Antibody Fv variants against the C2 domain of human double C2-like domain-containing protein alpha

Target sequence: ERGRILLSLSYSSRRRGLLVGILRCAHLAAMDVNGYSDPYVKTYLRPDVDKKSKHKTCVKKKTLNPEFNEEFFYEIELSTLATKTLEVTVWDYDIGKSNDFIGGVSLGPGARGEARKHWSDCLQQPDAALERWH

Starting heavy and light chains, each numbered sequentially: VH: EVQLVQSGAEVKKPGSSVKVSCKASGGNFRIDAFSWVRQAPGQGLEWMGVIMLVKELINYAQKFQGRVTITADESTSTAYMELSSLRSEDTAVYYCARKDFSVSREIYWGQGTLVTVSS VL: NFMLTQPHSVSESPGKTVTISCTRSSGSIGGGSVQWYQQRPGSAPTTVIYENSYRGSGVPDRFSGSIDSSSNSASLTISGLKTEDEADYYCQSSDRRKKISVFGGGTKLTVL

This is the structural model for those sequences.
Amino acid sequence: ERGRILLSLSYSSRRRGLLVGILRCAHLAAMDVNGYSDPYVKTYLRPDVDKKSKHKTCVKKKTLNPEFNEEFFYEIELSTLATKTLEVTVWDYDIGKSNDFIGGVSLGPGARGEARKHWSDCLQQPDAALERWH
Amino acid sequence: EVQLVQSGAEVKKPGSSVKVSCKASGGNFRIDAFSWVRQAPGQGLEWMGVIMLVKELINYAQKFQGRVTITADESTSTAYMELSSLRSEDTAVYYCARKDFSVSREIYWGQGTLVTVSS
Amino acid sequence: NFMLTQPHSVSESPGKTVTISCTRSSGSIGGGSVQWYQQRPGSAPTTVIYENSYRGSGVPDRFSGSIDSSSNSASLTISGLKTEDEADYYCQSSDRRKKISVFGGGTKLTVL
């Protein structure tokens, strides 16, 4: 019954970079008493040395089960990617206020469980698109 | 398994500073929130402040503003709380508490660090 | 800032039910999630209830948490009281806008 996010990871050997698919979320926590959220997802590839790794999805209004189906690309060599952490965070958009944090997952060499396995499998299977819930 | 291990007890003189560490394992250090809470002998729990790296949030209770500094070191997964200009009233057990925002959404507590301020 | 007010002490017999209140002085009780912590003498707090009504890991289902907007309060209810439930109980909530947190003053539960 906890919130989850469906992510796709694929390293494209042709494009020399990581494709990150933000497909959808399920059962997100409601962030206030009205029982709704306006979710969107941010990604970073950390360390973000050039401060250019931020991507955001569109905001989906009044849903705890958003479907985004958006894809982001990080141009990066595979050996360098192996040392990075993909930080995926979910936020509740609120006009005129700081957006509320809903939750997140990090994928990378320091991750555990499914997040680590998804990352490792992605690095070991270039050009395969791997979809996993987190 | 989320675990929080704090540094050992300290005896300090009035006017000095103390820095308590809270080493975190499990969970997601950048995403989780780390709070500091103290408890003077025979007293209740008193919130001191919070750090949450993913939100770029550091905030303190007004009572401690100017004397407390909360920091975190991602490379060692360690949160710190430093309290300066110590007085005898600062004698307390200092706790770190961690809210997991990745999986469990539970709050986990460190074992506590006794800081005694005496001359 | 707001305050959370708890009764100073409550007592009840084994097998009975006790309810500990936590009343918020300003702003809505629903404006931040409510946690409940148990603390036995000489020990660190442990989480009994988080996010208003969810039980912490290993917490028996005889512990329950609830929110009441009409009285602007939260409640911790312990049914089937056992002597091992004798402890101090603290509620805690936050002000999302000011990004601060507040503890109630604590309630000493005695099981007679």

All structures and outcomes below were predicted by computer, and none was measured in an assay.

(1) The first candidate combined heavy Arg30 to Tyr with light Tyr50 to Asp. Arg30, in CDR-H1, had formed a salt bridge with target Glu87 while lying against the like-charged target Arg46; framework Tyr50 had no consistent contact. The pair was predicted to be harmful, and the starting design was retained. Heavy Tyr30 packed against both target residues and hydrogen-bonded to target Tyr44, and light Asp50 paired with target Arg2. These gains may not have repaid the lost bridge to Glu87.

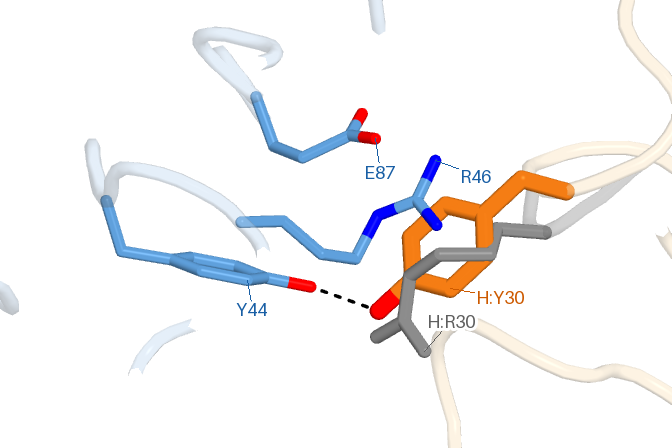
Heavy Arg30 to Tyr beside target Tyr44, Arg46 and Glu87, with the old side chain gray, the new one orange and target residues blue. Throughout, dashed lines are the polar contacts of just the one model drawn; the discussion ignores those that don't recur across predictions.

(2) Heavy Lys55 to Leu, in CDR-H2, came with light Gly30 to Trp, in CDR-L1. The lysine had rested on target Trp91 and Phe101, and the glycine had grazed target Val33. The mutations were predicted to be harmful and were dropped. Leu55 kept both aromatic contacts and Trp30 settled against Val33, so the contacts did not explain the decline.

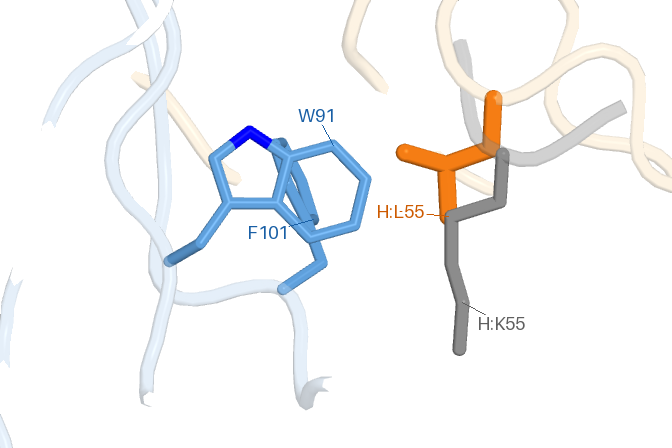
Heavy Lys55 to Leu with target Trp91 and Phe101.

(3) Heavy Ile31 to Leu was paired with heavy Lys55 to Pro. Ile31, in CDR-H1, had packed against target Phe101, Gly104 and Val105, and Lys55 against target Trp91 and Phe101. Predicted to be harmless but no improvement, the pair was not adopted. Both new residues preserved those contacts and Leu31 also reached target Glu87, while heavy Met52 left target Phe101. This strand surface appeared to accept different nonpolar shapes.

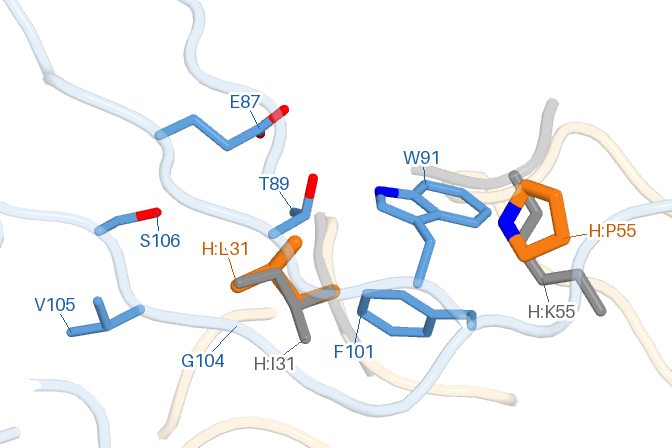
Heavy Ile31 to Leu and Lys55 to Pro with target Glu87, Trp91, Phe101, Gly104 and Val105.

(4) This candidate carried heavy Arg30 to Gln and light Arg97 to Val. The heavy arginine had bridged to target Glu87 beside target Arg46, and the light one, in CDR-L3, had sat near the like-charged target Lys97. The combination was predicted to be very harmful and was discarded. The antibody could not be placed reliably on the target, leaving no new contacts to interpret and no way to apportion blame.

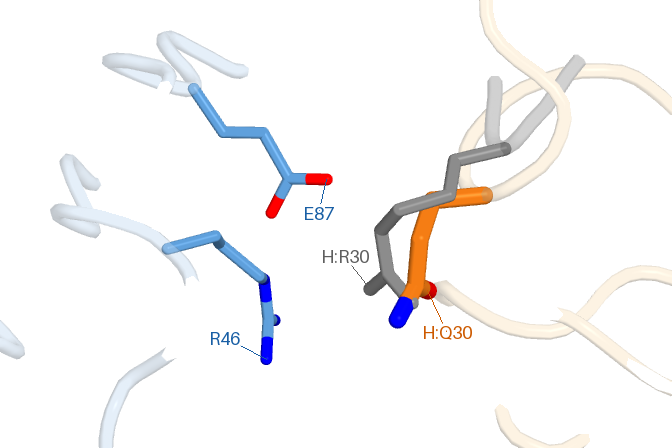
Heavy Arg30 to Gln with target Arg46 and Glu87.

(5) Heavy Lys55 to Ala, made alone, shortened the side chain lying across target Trp91 and Phe101. The prediction was neutral, and the mutation was not kept. Ala55 touched only Trp91, which heavy Val54 now reached too, while heavy Phe101 and Arg105 lost their hydrogen bonds to the target backbone. New packing may have offset those losses, and the lysine's charge seemed dispensable.

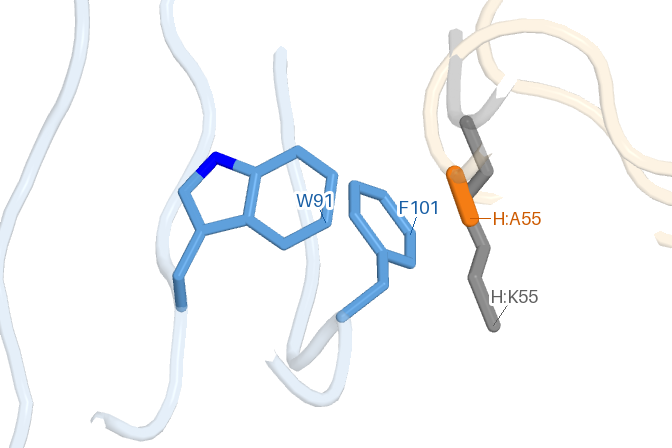
Heavy Lys55 to Ala with target Trp91 and Phe101.

(6) Heavy Lys55 to Phe accompanied heavy Arg105 to Tyr. Lys55 had contacted target Trp91 and Phe101, and Arg105, in CDR-H3, had hydrogen-bonded to the backbone of target Ile102. A strongly harmful effect was predicted, and neither was retained. Phe55 kept the aromatic contacts, Tyr105 traded its hydrogen bond for packing against target Arg2, and heavy Val54 left target Phe101. Candidate 5 had lost the same bond harmlessly, so the bulk of the new rings may have mattered too.

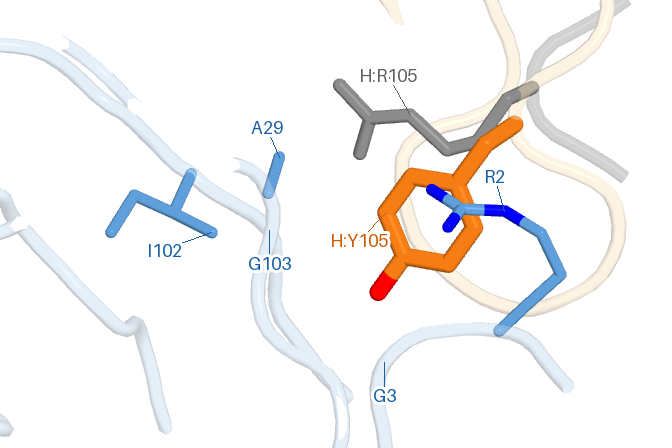
Heavy Arg105 to Tyr with target Arg2, Ala29, Ile102 and Gly103.

(7) Heavy Ser104 to Glu, in CDR-H3, was combined with light Lys99 to Leu, in CDR-L3. The serine had lacked a stable contact, and the lysine had brushed target Ser98. The pair was predicted to be harmful and was set aside. Glu104 only skimmed target Arg2, and Leu99 found no lasting partner. An unpaired charge, or a nonpolar group beside a polar loop, could have been responsible.

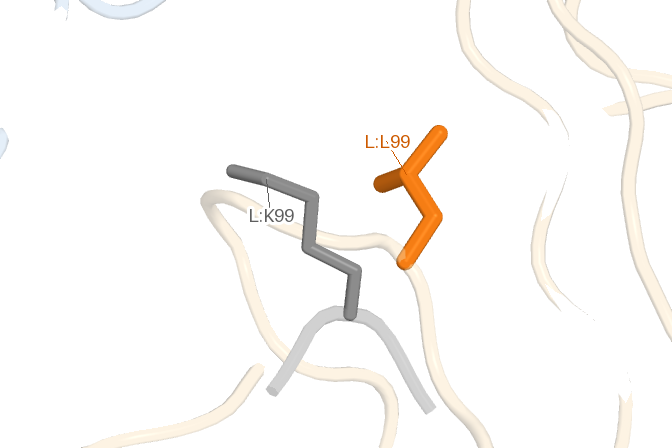
Light Lys99 to Leu, with the old binder overlaid on the new pose and no target residue close enough to draw.

(8) Heavy Ser102 to Thr added a methyl group to a CDR-H3 residue that had hydrogen-bonded to the backbone of target Gly104. The mutation was predicted to be very harmful, so the starting design remained the best design so far. The antibody shifted: Thr102 lay against target Ser106, and heavy Ile31 lost target Phe101, Gly104 and Val105. With these particular neighbors, the branched side chain probably fitted poorly.

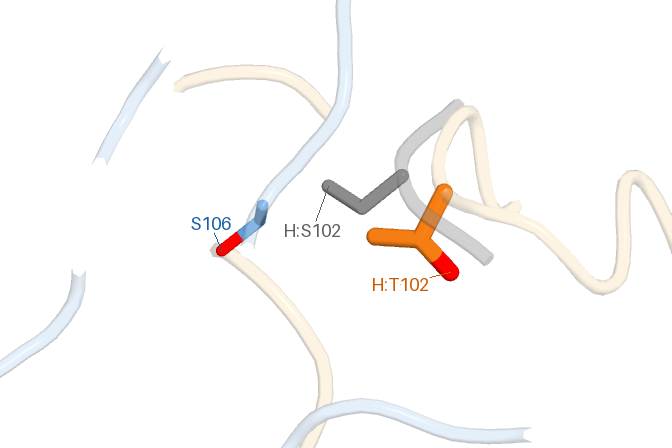
Heavy Ser102 to Thr with target Ser106, the old binder overlaid on the new pose.

(9) Heavy Glu106 to Arg reversed the charge of a CDR-H3 residue that had made no regular contact with the target. It was predicted to be slightly helpful and was carried forward. The arginine made no regular contact either, so the contacts left the small gain unexplained.

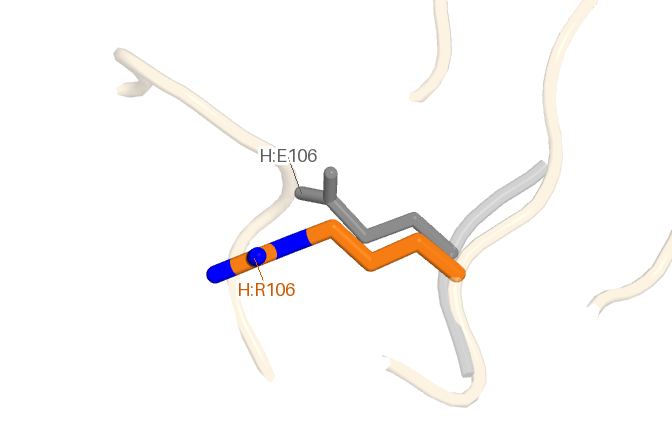
Heavy Glu106 to Arg, with no target residue close enough to draw.

(10) Heavy Lys55 to Ala and heavy Val103 to Tyr were made on the design carrying Arg106. Lys55 had lain on target Trp91 and Phe101, and Val103, in CDR-H3, on target Arg2. The predicted effect was negligible, and neither was kept. Ala55 held only Trp91, Tyr103 had no stable partner, and CDR-H3 lost hydrogen bonds to target Ile102 and Gly104. New contacts from heavy Ser104 and Arg105 to target Arg2 may have compensated.

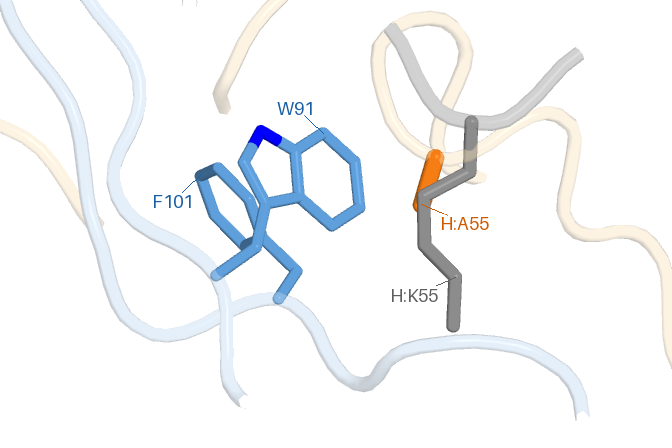
Heavy Lys55 to Ala beside target Trp91 and Phe101.

(11) Heavy Ile31 to Leu was joined by heavy Ser102 to Thr. Ile31 had covered target Phe101, Gly104 and Val105, and Ser102 had bonded to the backbone of that same glycine. Together they were predicted to be helpful, and this became the best design so far. Leu31 packed against target Glu87, Gly104 and Val105, Thr102 grazed Gly104, and heavy Arg105 gained packing with target Arg2. The contrast with candidate 8 suggested that threonine depended on its surroundings, which now included both heavy Leu31 and Arg106.

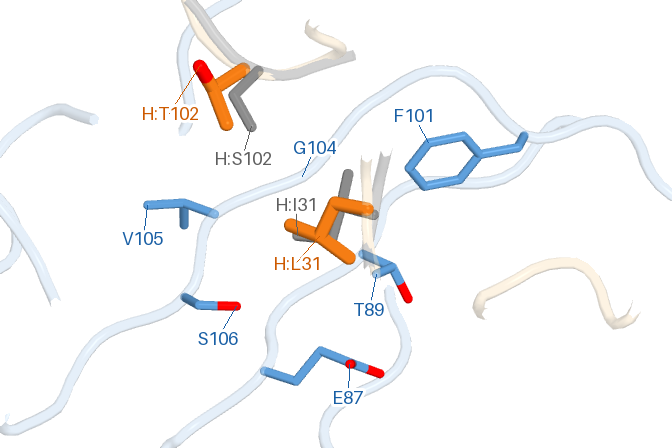
Heavy Ile31 to Leu and Ser102 to Thr with target Glu87, Phe101, Gly104 and Val105.

(12) Heavy Met52 to Ser, in CDR-H2, came with light Gly31 to Ser, in CDR-L1. The methionine had leaned on target Phe101, and the glycine had just reached target Val33. The pair was predicted to be harmless, without benefit, and was not adopted. Ser52 lost the aromatic contact, Ser31 lightly touched target Met31 and Asp32, and light Gly30 formed a backbone hydrogen bond with Val33. Loss and gain plausibly cancelled.

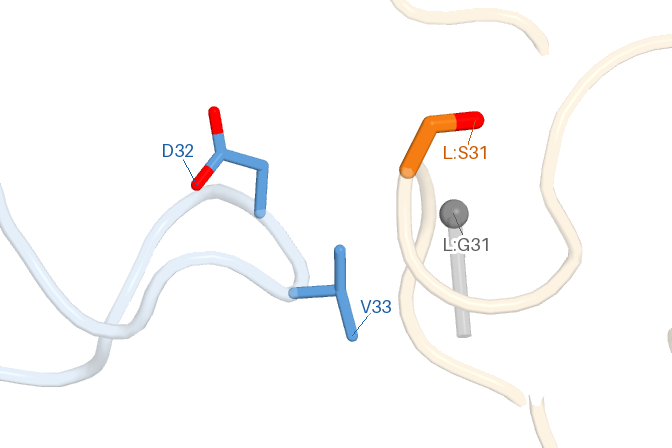
Light Gly31 to Ser with target Asp32 and Val33.

(13) Heavy Phe101 to Tyr was tested with light Gly31 to Ser. The CDR-H3 phenylalanine had packed against the target's own Phe101 and bonded backbone to backbone with target Gly104; the glycine had brushed target Val33. This candidate was predicted to be slightly harmful and was dropped. Both positions kept their contacts, which offered no clear explanation, although heavy Arg105 now brought its charge near target Arg2.

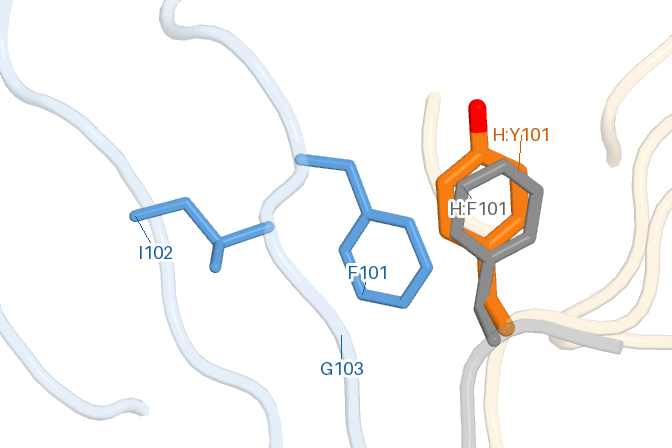
Heavy Phe101 to Tyr with target Phe101, Ile102 and Gly103.

(14) Heavy Leu31 to Phe was combined with heavy Phe101 to Tyr. Leu31 had contacted target Glu87, Gly104 and Val105, and heavy Phe101 had engaged target Phe101 and Gly104. The prediction was essentially unchanged, and the best design so far stood. Phe31 additionally covered target Thr89 and Phe101, while Tyr101 lay along target Phe101, Ile102 and Gly103 without the backbone bond. Broader packing may have balanced that loss.

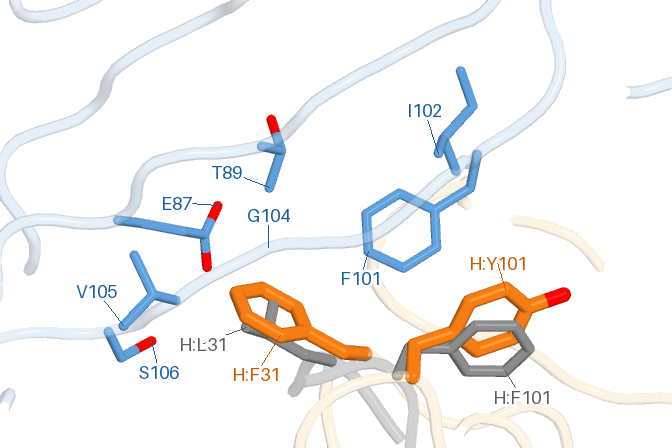
Heavy Leu31 to Phe and Phe101 to Tyr with target Glu87, Thr89, Phe101, Ile102, Gly104 and Val105.

(15) Light Tyr50 to Glu accompanied light Arg96 to Met. Tyr50 had no persistent contact, and Arg96, in CDR-L3, had only skimmed target Ala30 and Met31 in this background. The mutations were predicted to be harmful and were discarded. Glu50 formed a salt bridge with target Arg2, and Met96 grazed Met31. As in candidate 1, an acid at light position 50 paired with Arg2 without a net gain, perhaps because the tyrosine or the accompanying arginine was worth more.

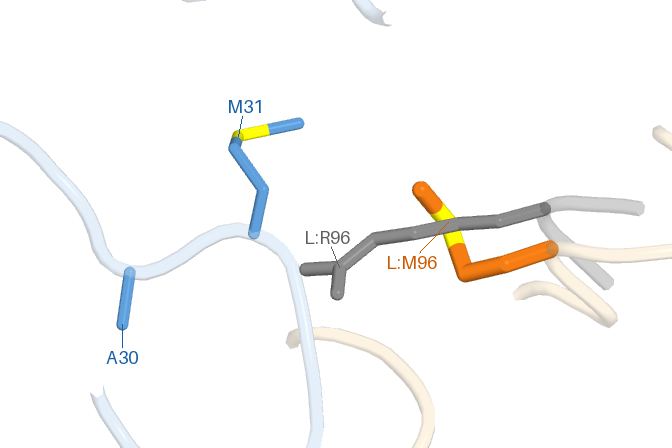
Light Arg96 to Met with target Ala30 and Met31.

(16) Heavy Met52 to Leu was paired with light Gly31 to Ser. Met52 had rested against target Phe101, and Gly31 had lightly touched target Val33. A slightly helpful effect was predicted, and both were carried forward. Leu52 stayed marginally in contact with Phe101, which heavy Lys55 left. Ser31 brushed target Met31 and Asp32, and light Gly30 again bonded to the Val33 backbone. Compared with the serine of candidate 12, leucine probably preserved more nonpolar surface beside the target ring.

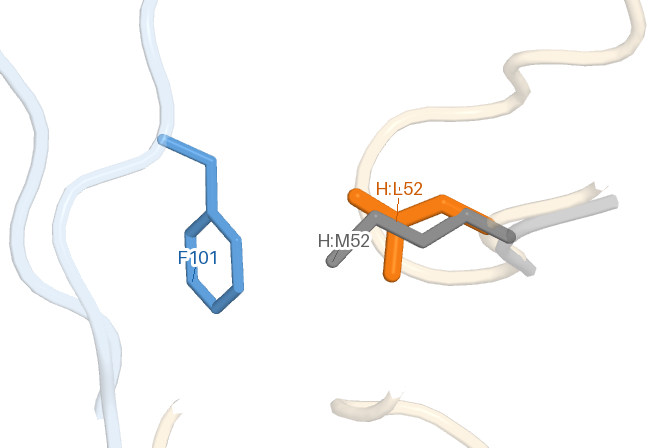
Heavy Met52 to Leu with target Phe101.

(17) Heavy Leu31 to Phe came with heavy Thr102 to Ser. Leu31 had packed against target Glu87, Phe101, Gly104 and Val105, and Thr102 had grazed target Arg2 and Gly104. The pair was predicted to be harmless but no better, and was not kept. Phe31 added target Thr89 and Ser102 still skimmed Gly104, but heavy Phe101 lost its backbone bond and light Glu51 its salt bridge to target Arg2. The larger ring's coverage may again have offset lost polar contacts.

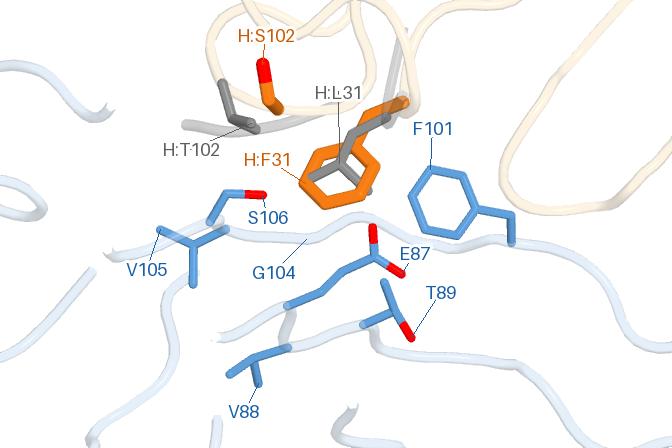
Heavy Leu31 to Phe and Thr102 to Ser with target Glu87, Thr89, Phe101, Gly104 and Val105.

(18) Heavy Arg30 to Asn was combined with light Ser31 to Tyr. Arg30 had bridged to target Glu87 alongside target Arg46, and Ser31 had just reached target Met31 and Asp32. The candidate was predicted to be very harmful and was rejected. Asn30 stayed against Arg46 but offered Glu87 only a hydrogen bond. Tyr31 packed against target Val33, whose backbone bond to light Gly30 disappeared, and heavy Arg105 and light Glu51 lost contacts with target Arg2. Either the missing charge or the added bulk could have been responsible.

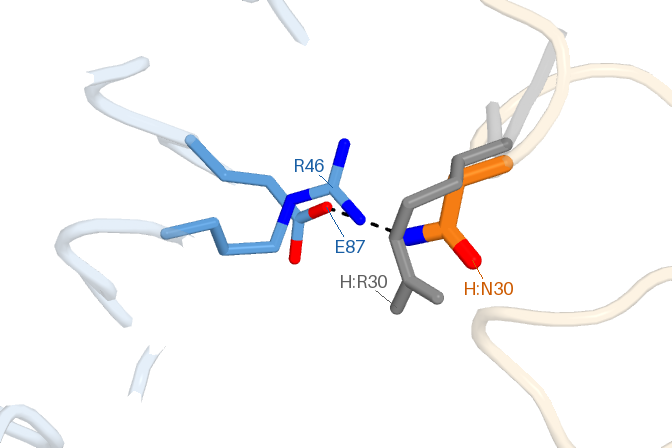
Heavy Arg30 to Asn with target Arg46 and Glu87.

The best design overall was candidate 16, which was predicted to be far better than the start and had a confidently modelled interface. It carried heavy Ile31 to Leu, Met52 to Leu, Ser102 to Thr and Glu106 to Arg, together with light Gly31 to Ser.

Final sequences: VH: EVQLVQSGAEVKKPGSSVKVSCKASGGNFRLDAFSWVRQAPGQGLEWMGVILLVKELINYAQKFQGRVTITADESTSTAYMELSSLRSEDTAVYYCARKDFTVSRRIYWGQGTLVTVSS VL: NFMLTQPHSVSESPGKTVTISCTRSSGSIGSGSVQWYQQRPGSAPTTVIYENSYRGSGVPDRFSGSIDSSSNSASLTISGLKTEDEADYYCQSSDRRKKISVFGGGTKLTVL

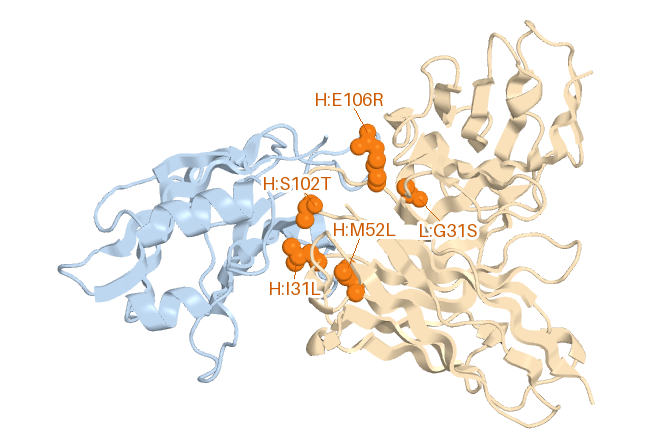
The final complex, with the target pale blue, the binder pale orange and side chains that differ from the start as orange spheres.

The predictions favored a binder that covered the target's strands with nonpolar side chains and hydrogen-bonded to their backbone. Heavy Leu31, Val54 and Phe101 gathered around target Phe101, with heavy Leu52 at the margin, while heavy Phe101 and Arg105 bonded to target Gly104 and Ile102, respectively. Heavy position 31 also accepted phenylalanine, and heavy position 55, against target Trp91, tolerated alanine or proline. Threonine at heavy position 102 was favored only once heavy positions 31 and 106 had changed.

Around this patch, the predictions favored polar partners: heavy Arg30 for target Glu87, heavy Asn28 for target Ser106, light Glu51 for target Arg2, light Arg96 for target Asp100 and light Lys99 for target Ser98. Small residues at light positions 30 and 31 suited the loop around target Val33. Candidates fared worse when they replaced heavy Arg30 or Arg105, removed positive charges from CDR-L3, or placed leucine or phenylalanine at heavy position 55, large rings at light positions 30 or 31, or acids at light position 50. Each of those changes came with a second mutation, so the case for avoiding any one of them remained an inference.